Mutations in an antibody Fv against an HxsD-like protein

The target is an HxsD-like protein from an unclassified Butyrivibrio, possibly a single domain of it: MNNSVALTKKFYDKSSILAAIAAYKGFANIKMDENHEYYICTVVSSKPDPQLVLKEFSNYVLGLMNL

The starting Fv, with each chain numbered sequentially: VH: QVQLVQSGAEVKKPGASVKVSCKASGYNVTYGYLHWVRQAPGQRLEWMGDIFYRFNYAGYNQKFKGRVTITRDTSASTAYMELSSLRSEDTAVYYCAREFPFKVDSWGQGTLVTVSS VL: DIVMTQSPLSLPVTPGEPASISCRSRQSLDDELGLLTFAWYLQKPGQSPQLLIYKVSDRASGVPDRFSGSGSGTDFTLKISRVEAEDVGVYYCFQLLDDSSTFGGGTKLEIK

Computed backbone of the complex, before any changes:
Amino acid sequence: MNNSVALTKKFYDKSSILAAIAAYKGFANIKMDENHEYYICTVVSSKPDPQLVLKEFSNYVLGLMNL
Amino acid sequence: QVQLVQSGAEVKKPGASVKVSCKASGYNVTYGYLHWVRQAPGQRLEWMGDIFYRFNYAGYNQKFKGRVTITRDTSASTAYMELSSLRSEDTAVYYCAREFPFKVDSWGQGTLVTVSS
Amino acid sequence: DIVMTQSPLSLPVTPGEPASISCRSRQSLDDELGLLTFAWYLQKPGQSPQLLIYKVSDRASGVPDRFSGSGSGTDFTLKISRVEAEDVGVYYCFQLLDDSSTFGGGTKLEIK
Repeated sequence: MNNSVALTKKFYDKSSILAAIAAYKGFANIKMDENHEYYICTVVSSKPDPQLVLKEFSNYVLGLMNL
Repeated sequence: QVQLVQSGAEVKKPGASVKVSCKASGYNVTYGYLHWVRQAPGQRLEWMGDIFYRFNYAGYNQKFKGRVTITRDTSASTAYMELSSLRSEDTAVYYCAREFPFKVDSWGQGTLVTVSS
Repeated sequence: DIVMTQSPLSLPVTPGEPASISCRSRQSLDDELGLLTFAWYLQKPGQSPQLLIYKVSDRASGVPDRFSGSGSGTDFTLKISRVEAEDVGVYYCFQLLDDSSTFGGGTKLEIK
């Protein structure tokens, strides 16, 4: 349906999301919007399947925060 | 701690290929990039390319177009750099280096590749 | 490729004196994502390069506070407030922006 994920500001930090966006830049264009509660990350384009990218991106962000 | 251990020195003739390995330990290789950098005798450091383990996605310095291939085996925590059609000017020390996040902070010991007739 | 020009190429210093190394890029290295990817390395004789400064001004683990980095846009500087004998080697600036990375040409620091 859509190529977006909502990451609650309660648990996710912005710097980890931006680092992940930069790391994925070689094969995916990911944009971040935000509202009061969430960072909204959208796969605008990608060489791999956008749904696979989005799932792996979300896991990558979590991994960065736990390091 | 983070360690990058490279394969041993190689002596090659012009026209041959060389494949250098870089085995990582002490971190999860699926985070960040692994870079390849070389240094000819008396010369500056020269970036060759990198690989993102998680997606097996490699990027290359245009200078080496078509001659360099970077690959990895995630289960072995090992990356490889293969340089083909070797010339005498490819004589250099080849390094692998870990990036995370956006700092390249751990380097392998280097692999001397000598290309001579 | 983003060309990186270092100056000076050779820097003889007296122990205890300050040193300053400049790195200039052909195009701005300002990062729209807010991730500064400019670094300084020291390669001591016979060794692999060692990270000194990343994100323009952050010292790597174990790097003495006599080393400092600054700059933005196209102009970056590494300063050593008091040079010590162990500081000899070749200093490289490095950038990791867009889809390629480049090193500066190096600055050889020597004790005179």

All structures and binding effects here are computed, not measured.

1. Would light Leu35Met be expected to bind the target more weakly or more strongly than its parent, the best design so far? Probably neither; they are roughly equal. In CDR-L1, Leu35 rests against target Leu18 and Ala19, whereas the more flexible Met makes no lasting contact. Light Glu32 and Leu33 now reach Leu18, which may compensate, while heavy Phe55 loses target Leu52 and Val53. The parent is kept.

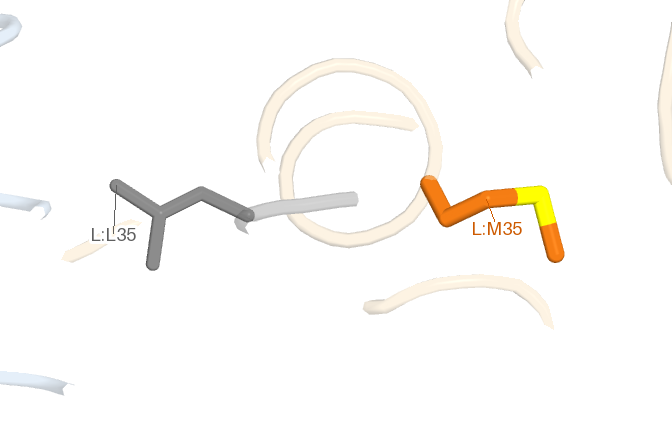
Light Leu35Met, with the old binder overlaid on the new pose and no target residue near enough to draw; close-ups show old side chains in gray, new ones in orange and target residues in blue. These views use one predicted model apiece and draw its polar contacts as dashes; some don't hold up in repeat predictions, and the text doesn't count them.

2. With heavy Phe52Tyr, is the binder predicted to become less sticky toward the target? Yes, less sticky. Phe52 in CDR-H2 nestles among target Ala23, Tyr24, Phe27 and Tyr60, and the mutant cannot be placed with confidence. Tyr adds only a hydroxyl, so this largely aromatic patch may lack room or a partner for it. Phe52 stays.

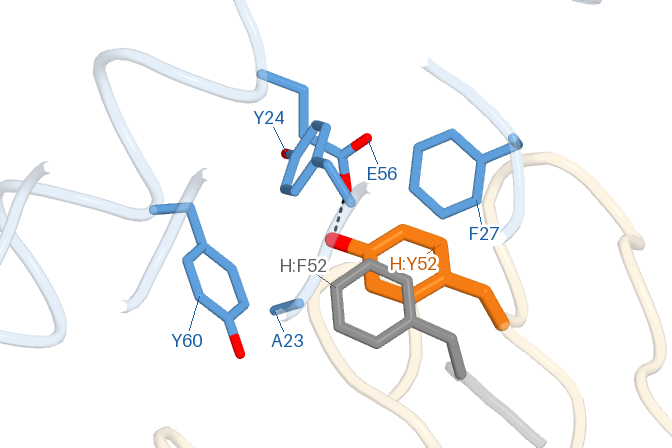
Heavy Phe52Tyr with target Ala23, Tyr24, Phe27, Glu56 and Tyr60.

3. Does light Leu35Asn compromise predicted recognition of the target? No, recognition is essentially unaffected. The polar Asn gives up Leu's contacts with target Leu18 and Ala19, and again light Glu32 and Leu33 pick up Leu18. Heavy Phe55 loses target Val53. Position 35 appears to contribute little that its neighbours cannot supply, and the parent stands.

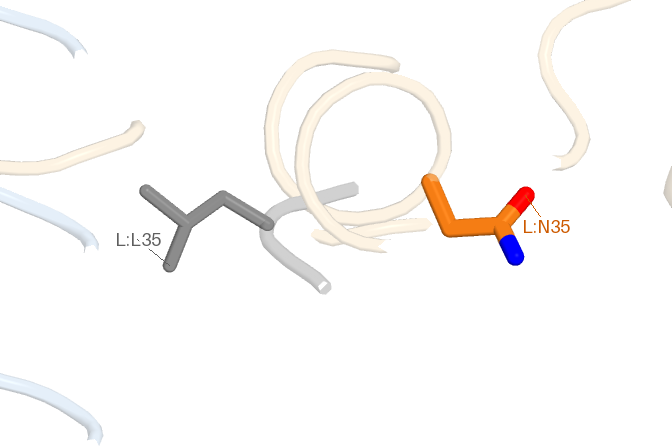
Light Leu35Asn, with the old binder overlaid on the new pose and no target residue within drawing range.

4. How does heavy Gly32Trp/light Leu33Phe affect the modelled bound state? It is destabilised. In the parent, the backbone of Gly32 in CDR-H1 hydrogen-bonds to target Tyr60, and light Leu33 touches target Ala22. No reliable pose emerges for the mutant. A bulky indole could crowd that close backbone approach, but the two mutations cannot be judged separately. Neither is kept.

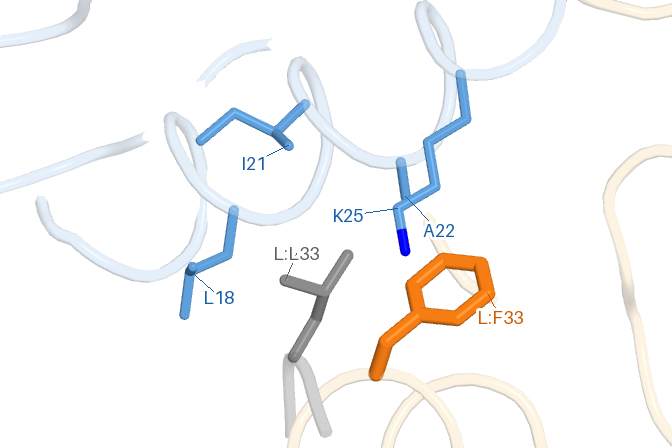
Light Leu33Phe with target Leu18, Ile21, Ala22 and Lys25.

5. Is heavy Tyr31Asn/Tyr57Phe predicted to weaken the interaction with the target? Yes, it weakens it. Tyr31 in CDR-H1 lies against Tyr60 and Gly63 on a target helix. Tyr57 in CDR-H2 covers target Gly26 and Phe27, hydrogen-bonding to the Gly26 backbone and to target Lys47. The mutant lacks a ring at one position and a hydroxyl at the other, and its placement is too uncertain to show which matters. Both mutations are dropped.

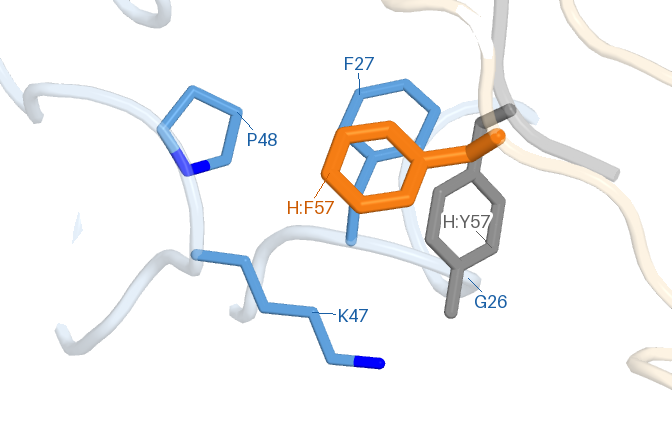
Heavy Tyr57Phe with target Gly26, Phe27, Lys47 and Pro48.

6. Would heavy Phe52Tyr/light Leu35Phe bind more weakly or more strongly than the parent? More weakly, by the prediction. The mutations alter the residue amid target Ala23, Tyr24, Phe27 and Tyr60 and the one beside Leu18 and Ala19, and no dependable pose results. Phe52Tyr does this on its own, so it could explain the loss, which Leu35Phe fails to rescue. The parent remains.

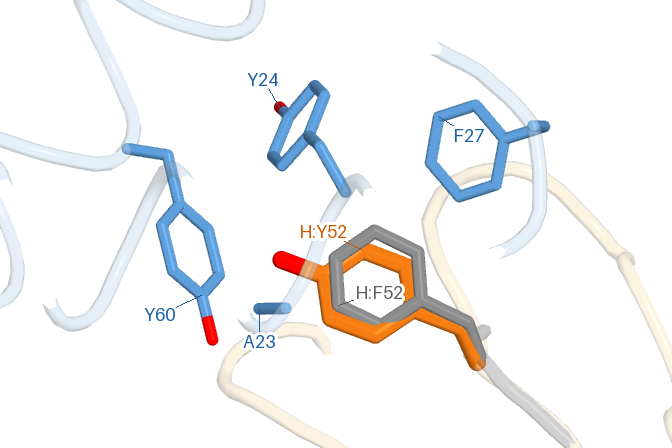
Heavy Phe52Tyr, overlaid on the earlier design's pose, with target Ala23, Tyr24, Phe27 and Tyr60.

7. With heavy Tyr31Trp/Phe52Leu, is the binder expected to become less sticky? Yes, less sticky. Both parent rings touch target Tyr60, and the mutant's binding geometry is unresolved. Trp may be too broad for the helix surface by target Gly63, or Leu may fill the Phe52 site poorly. Either could be responsible, and neither is retained.

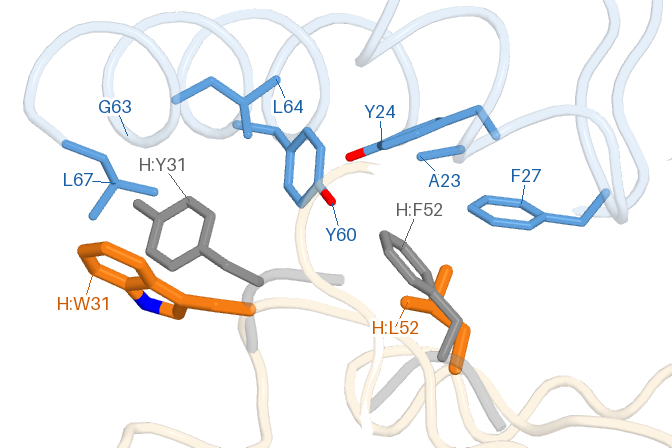
Heavy Tyr31Trp/Phe52Leu with target Ala23, Tyr24, Phe27, Tyr60, Gly63, Leu64 and Leu67.

8. Does heavy Gly32Tyr/Tyr57Arg compromise modelled recognition? Yes, recognition suffers. The mutant has no trustworthy pose. A large ring again replaces the Gly whose backbone bonds to target Tyr60, while Arg removes the ring over target Gly26 and Phe27 and could bring a positive charge near Lys47. Crowding at heavy 32 would fit mutant 4 too, but is not tested alone. The parent is kept.

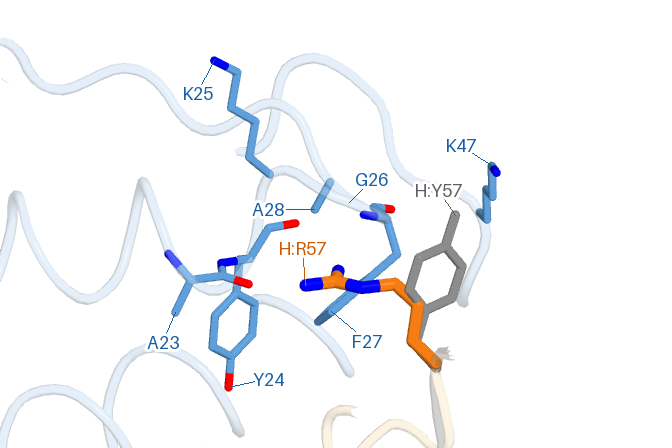
Heavy Tyr57Arg, overlaid on the earlier design's pose, with target Ala23, Tyr24, Lys25, Gly26, Phe27, Ala28 and Lys47.

9. What is the predicted impact of heavy Tyr57Phe alone on the bound state? It is practically unaltered. Phe loses the hydrogen bonds to target Gly26 and Lys47 but sits against Phe27 and Lys47. Light Leu33 gains target Ile21, and heavy Phe55 loses Val53. The hydroxyl thus seems dispensable, which points to Tyr31Asn, alone or in combination, as the trouble in mutant 5. Tyr57 stays.

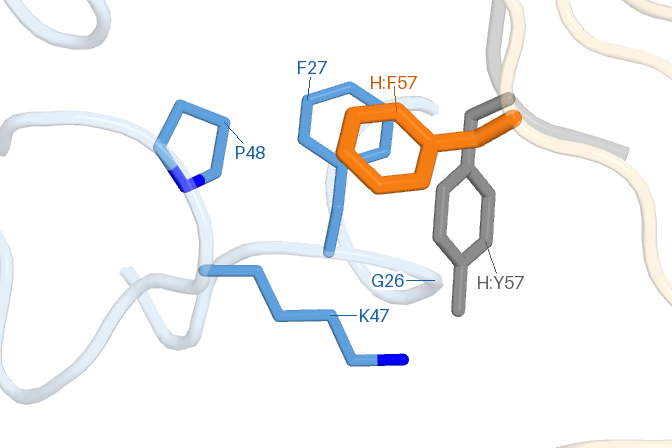
Heavy Tyr57Phe with target Gly26, Phe27, Lys47 and Pro48.

10. Does heavy Arg54Tyr/light Leu35Phe weaken the computed interaction? No, it is essentially unaffected. Arg54 in CDR-H2 forms a salt bridge with target Glu56 and leans on Tyr60; Tyr instead lies against Glu56 and hydrogen-bonds to it. Light Phe35 keeps target Leu18 but not Ala19, and light Asp98 loses its salt bridge to target Lys25. Neither charge pair looks essential, although opposing effects could be cancelling. The parent is unchanged.

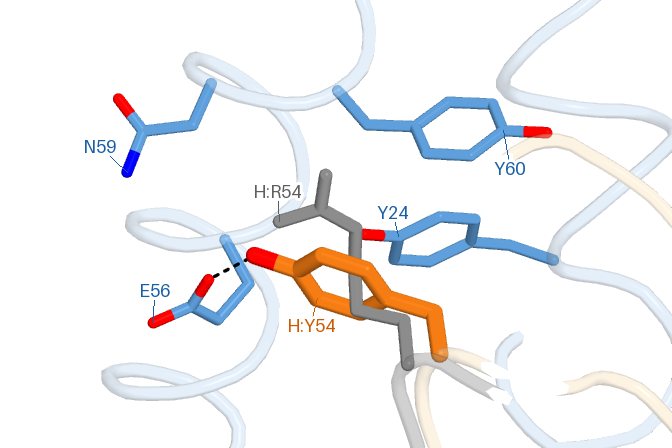
Heavy Arg54Tyr with target Tyr24, Glu56, Asn59 and Tyr60.

11. Would light Leu33Tyr/Asp99Thr be predicted to bind more weakly or more strongly than the parent? More strongly. Where Leu33 touches target Ala22, Tyr meets Leu18, and neighbouring light Glu32 gains a salt bridge to Lys31 on a target strand. Position 99 in CDR-L3 has no steady contact as either Asp or Thr. A better-seated CDR-L1 is a plausible explanation, but removing Asp's charge could also contribute. This mutant becomes the parent.

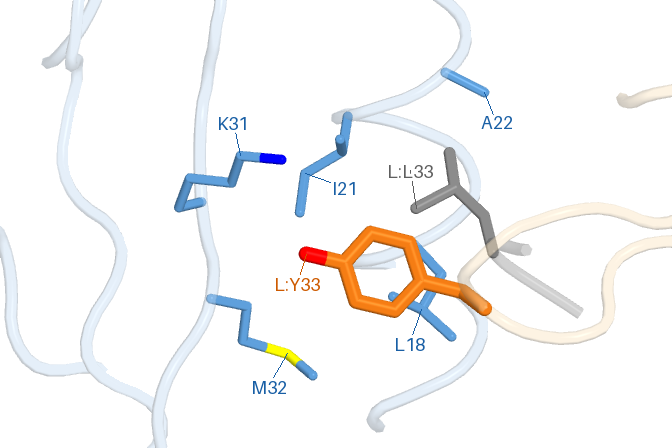
Light Leu33Tyr with target Leu18, Ile21, Ala22, Lys31 and Met32.

12. With heavy Phe55Val/Pro101Lys, does the modelled binder become less sticky? No, it becomes stickier. Phe55 in CDR-H2 spans target Tyr24, Phe27, Pro48, Leu52, Val53 and Glu56, of which Val keeps only Phe27. In CDR-H3, Pro101 merely grazes target Ala19, whereas the long Lys side chain reaches Leu64. Light Tyr33 gains target Met32, while heavy Phe52 and Tyr57 lose Phe27 and heavy Arg54 loses its salt bridge. With so much contact shed, the gain is hard to explain or to assign to either mutation, though the Fv may settle more comfortably. Both are carried forward.

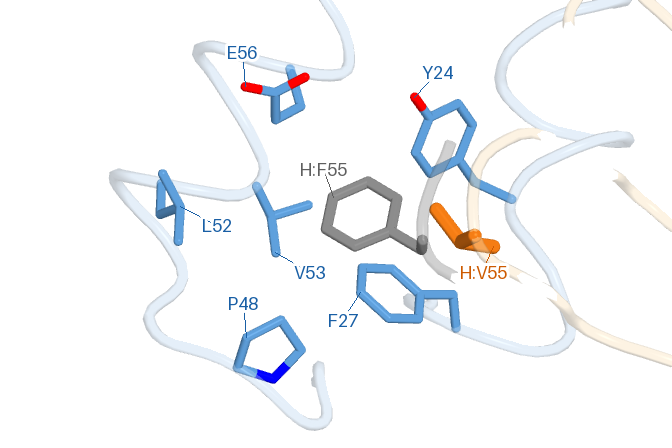
Heavy Phe55Val with target Tyr24, Phe27, Pro48, Leu52, Val53 and Glu56.

13. Does heavy Tyr33Thr compromise predicted recognition? No, recognition improves greatly. This CDR-H1 Tyr presses on target Ala23 and hydrogen-bonds to its backbone, while Thr only brushes it. Meanwhile heavy Tyr57 regains target Phe27, and heavy Phe102 in CDR-H3 gains Leu18. The large ring may have been holding the surrounding loops off the target helix, a cost its hydrogen bond would not repay. This mutant is the new parent.

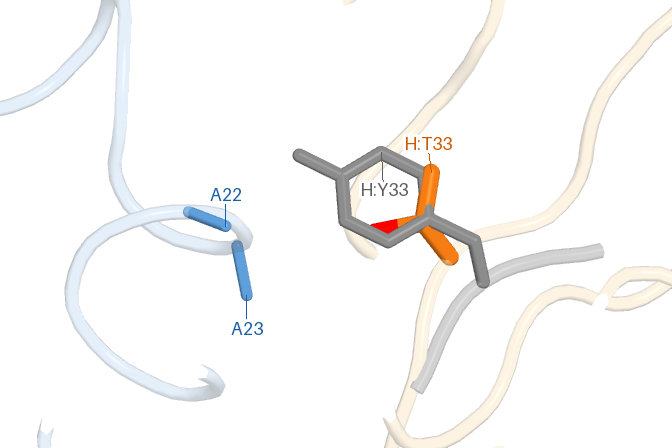
Heavy Tyr33Thr with target Ala22 and Ala23.

14. How does heavy Phe100Leu/light Leu97Ser affect the computed bound state? It is about as stable as before. Phe100 in CDR-H3 contacts target Leu64 and Leu67; Leu keeps only Leu67, and heavy Lys101 gains a hydrogen bond to target Ser16. Light 97 in CDR-L3 has no persistent contact in either form. A smaller hydrophobic side chain seems adequate at heavy 100 in this pairing, but the parent is retained.

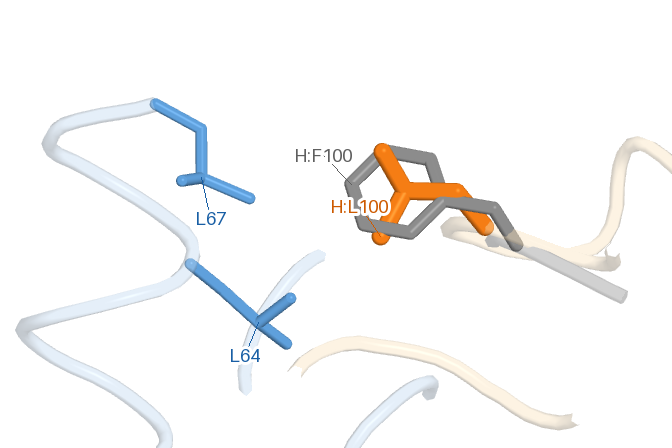
Heavy Phe100Leu with target Leu64 and Leu67.

15. Is light Tyr33Val expected to weaken the interaction? No, it is essentially unaffected. Tyr lies against target Leu18 and Met32 and hydrogen-bonds to the Met32 backbone. Val scarcely reaches Leu18, but light Leu36 takes up that contact. The ring and its hydrogen bond therefore appear unnecessary in this parent, a further reason not to credit them alone for mutant 11. Tyr stays.

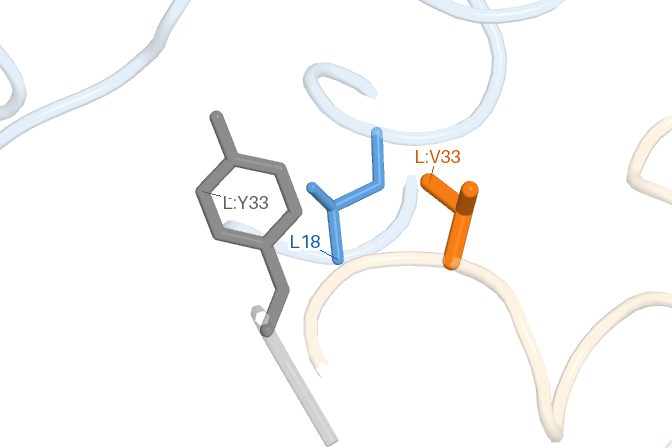
Light Tyr33Val, with the old binder overlaid on the new pose, beside target Leu18.

16. Would light Ser100Leu bind more weakly or more strongly than the parent? Probably neither; the predictions are roughly equal. This CDR-L3 position makes no sustained target contact as Ser or Leu, so the added hydrophobic surface presumably has nothing to rest against. The mutation is not kept.

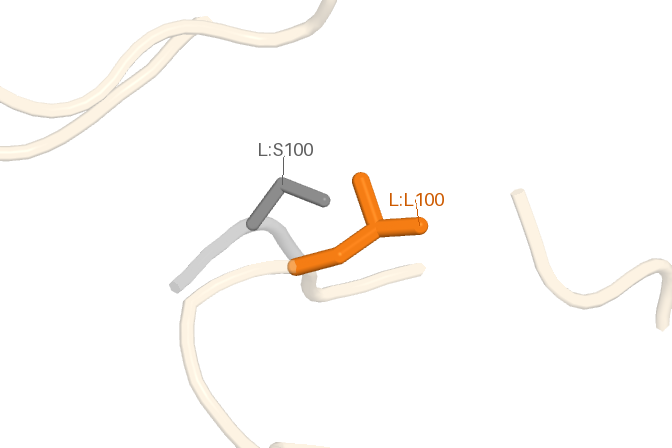
Light Ser100Leu, with no target residue close enough to draw.

17. With light Leu35Val, is the binder predicted to become less sticky? No, it is about equally sticky. In this parent Leu35 only skims target Leu18, so the shorter Val gives up little by having no stable contact. This agrees with the tolerance of Met and Asn here. The parent stands.

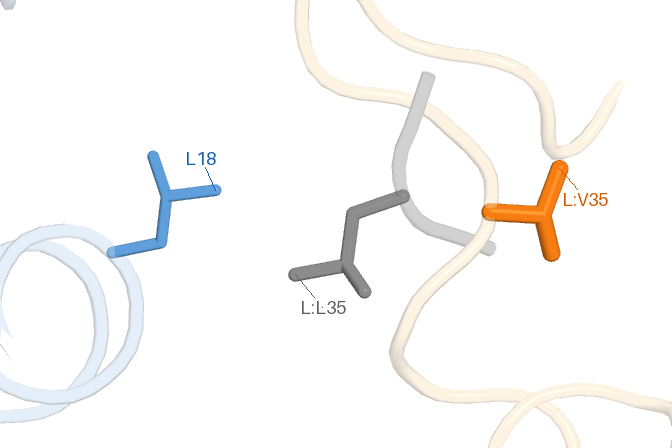
Light Leu35Val with target Leu18.

The best design overall is mutant 13, which carries heavy Tyr33Thr/Phe55Val/Pro101Lys and light Leu33Tyr/Asp99Thr. It is predicted to bind far better than the starting Fv, with a confidently modelled interface.

Its sequence: VH: QVQLVQSGAEVKKPGASVKVSCKASGYNVTYGTLHWVRQAPGQRLEWMGDIFYRVNYAGYNQKFKGRVTITRDTSASTAYMELSSLRSEDTAVYYCAREFKFKVDSWGQGTLVTVSS VL: DIVMTQSPLSLPVTPGEPASISCRSRQSLDDEYGLLTFAWYLQKPGQSPQLLIYKVSDRASGVPDRFSGSGSGTDFTLKISRVEAEDVGVYYCFQLLDTSSTFGGGTKLEIK

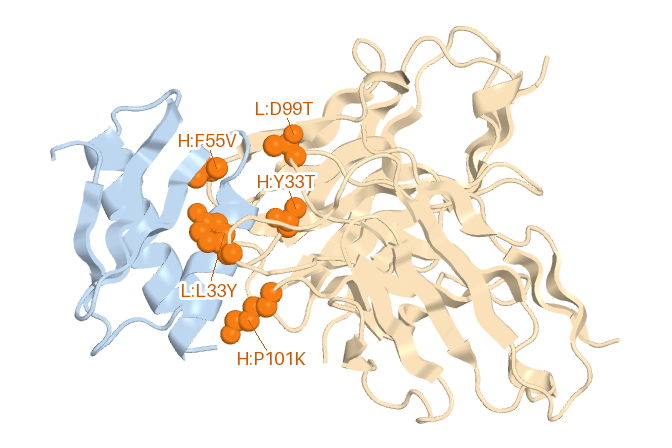
The whole final complex, with the target in pale blue, the binder in pale orange and the side chains that differ from the start as orange spheres.

The predictions favor a largely hydrophobic interface across the target's helices, carried mainly by the heavy chain. They favor Phe at heavy 52 against target Ala23, Tyr24 and Tyr60, Tyr at heavy 31 along target Tyr60, Gly63, Leu64 and Leu67, and Gly at heavy 32 with its backbone bonded to Tyr60. Heavy 57 suits an aromatic ring by target Phe27, and heavy 100 a hydrophobic side chain by Leu67. Heavy Phe102, never varied, covers target Leu18, Ala19 and Ala22.

The clearest preference is for the small Thr over Tyr at heavy 33, facing target Ala23. Heavy Val55 by target Tyr24 and Phe27 and heavy Lys101 by Leu64 are favored as a pair. So are light Tyr33 and Thr99, which come with a salt bridge from light Glu32 to target Lys31, although Val serves about as well at light 33 in the final design. Light 35, 97 and 100 appear tolerant.

The predictions argue against a hydroxyl on heavy Phe52 and, on the weaker evidence of paired mutations, against bulky rings at heavy 32 or replacing heavy Tyr31. They also caution against keeping a side chain merely for its hydrogen bond or salt bridge, since several of these are lost with no predicted cost in binding.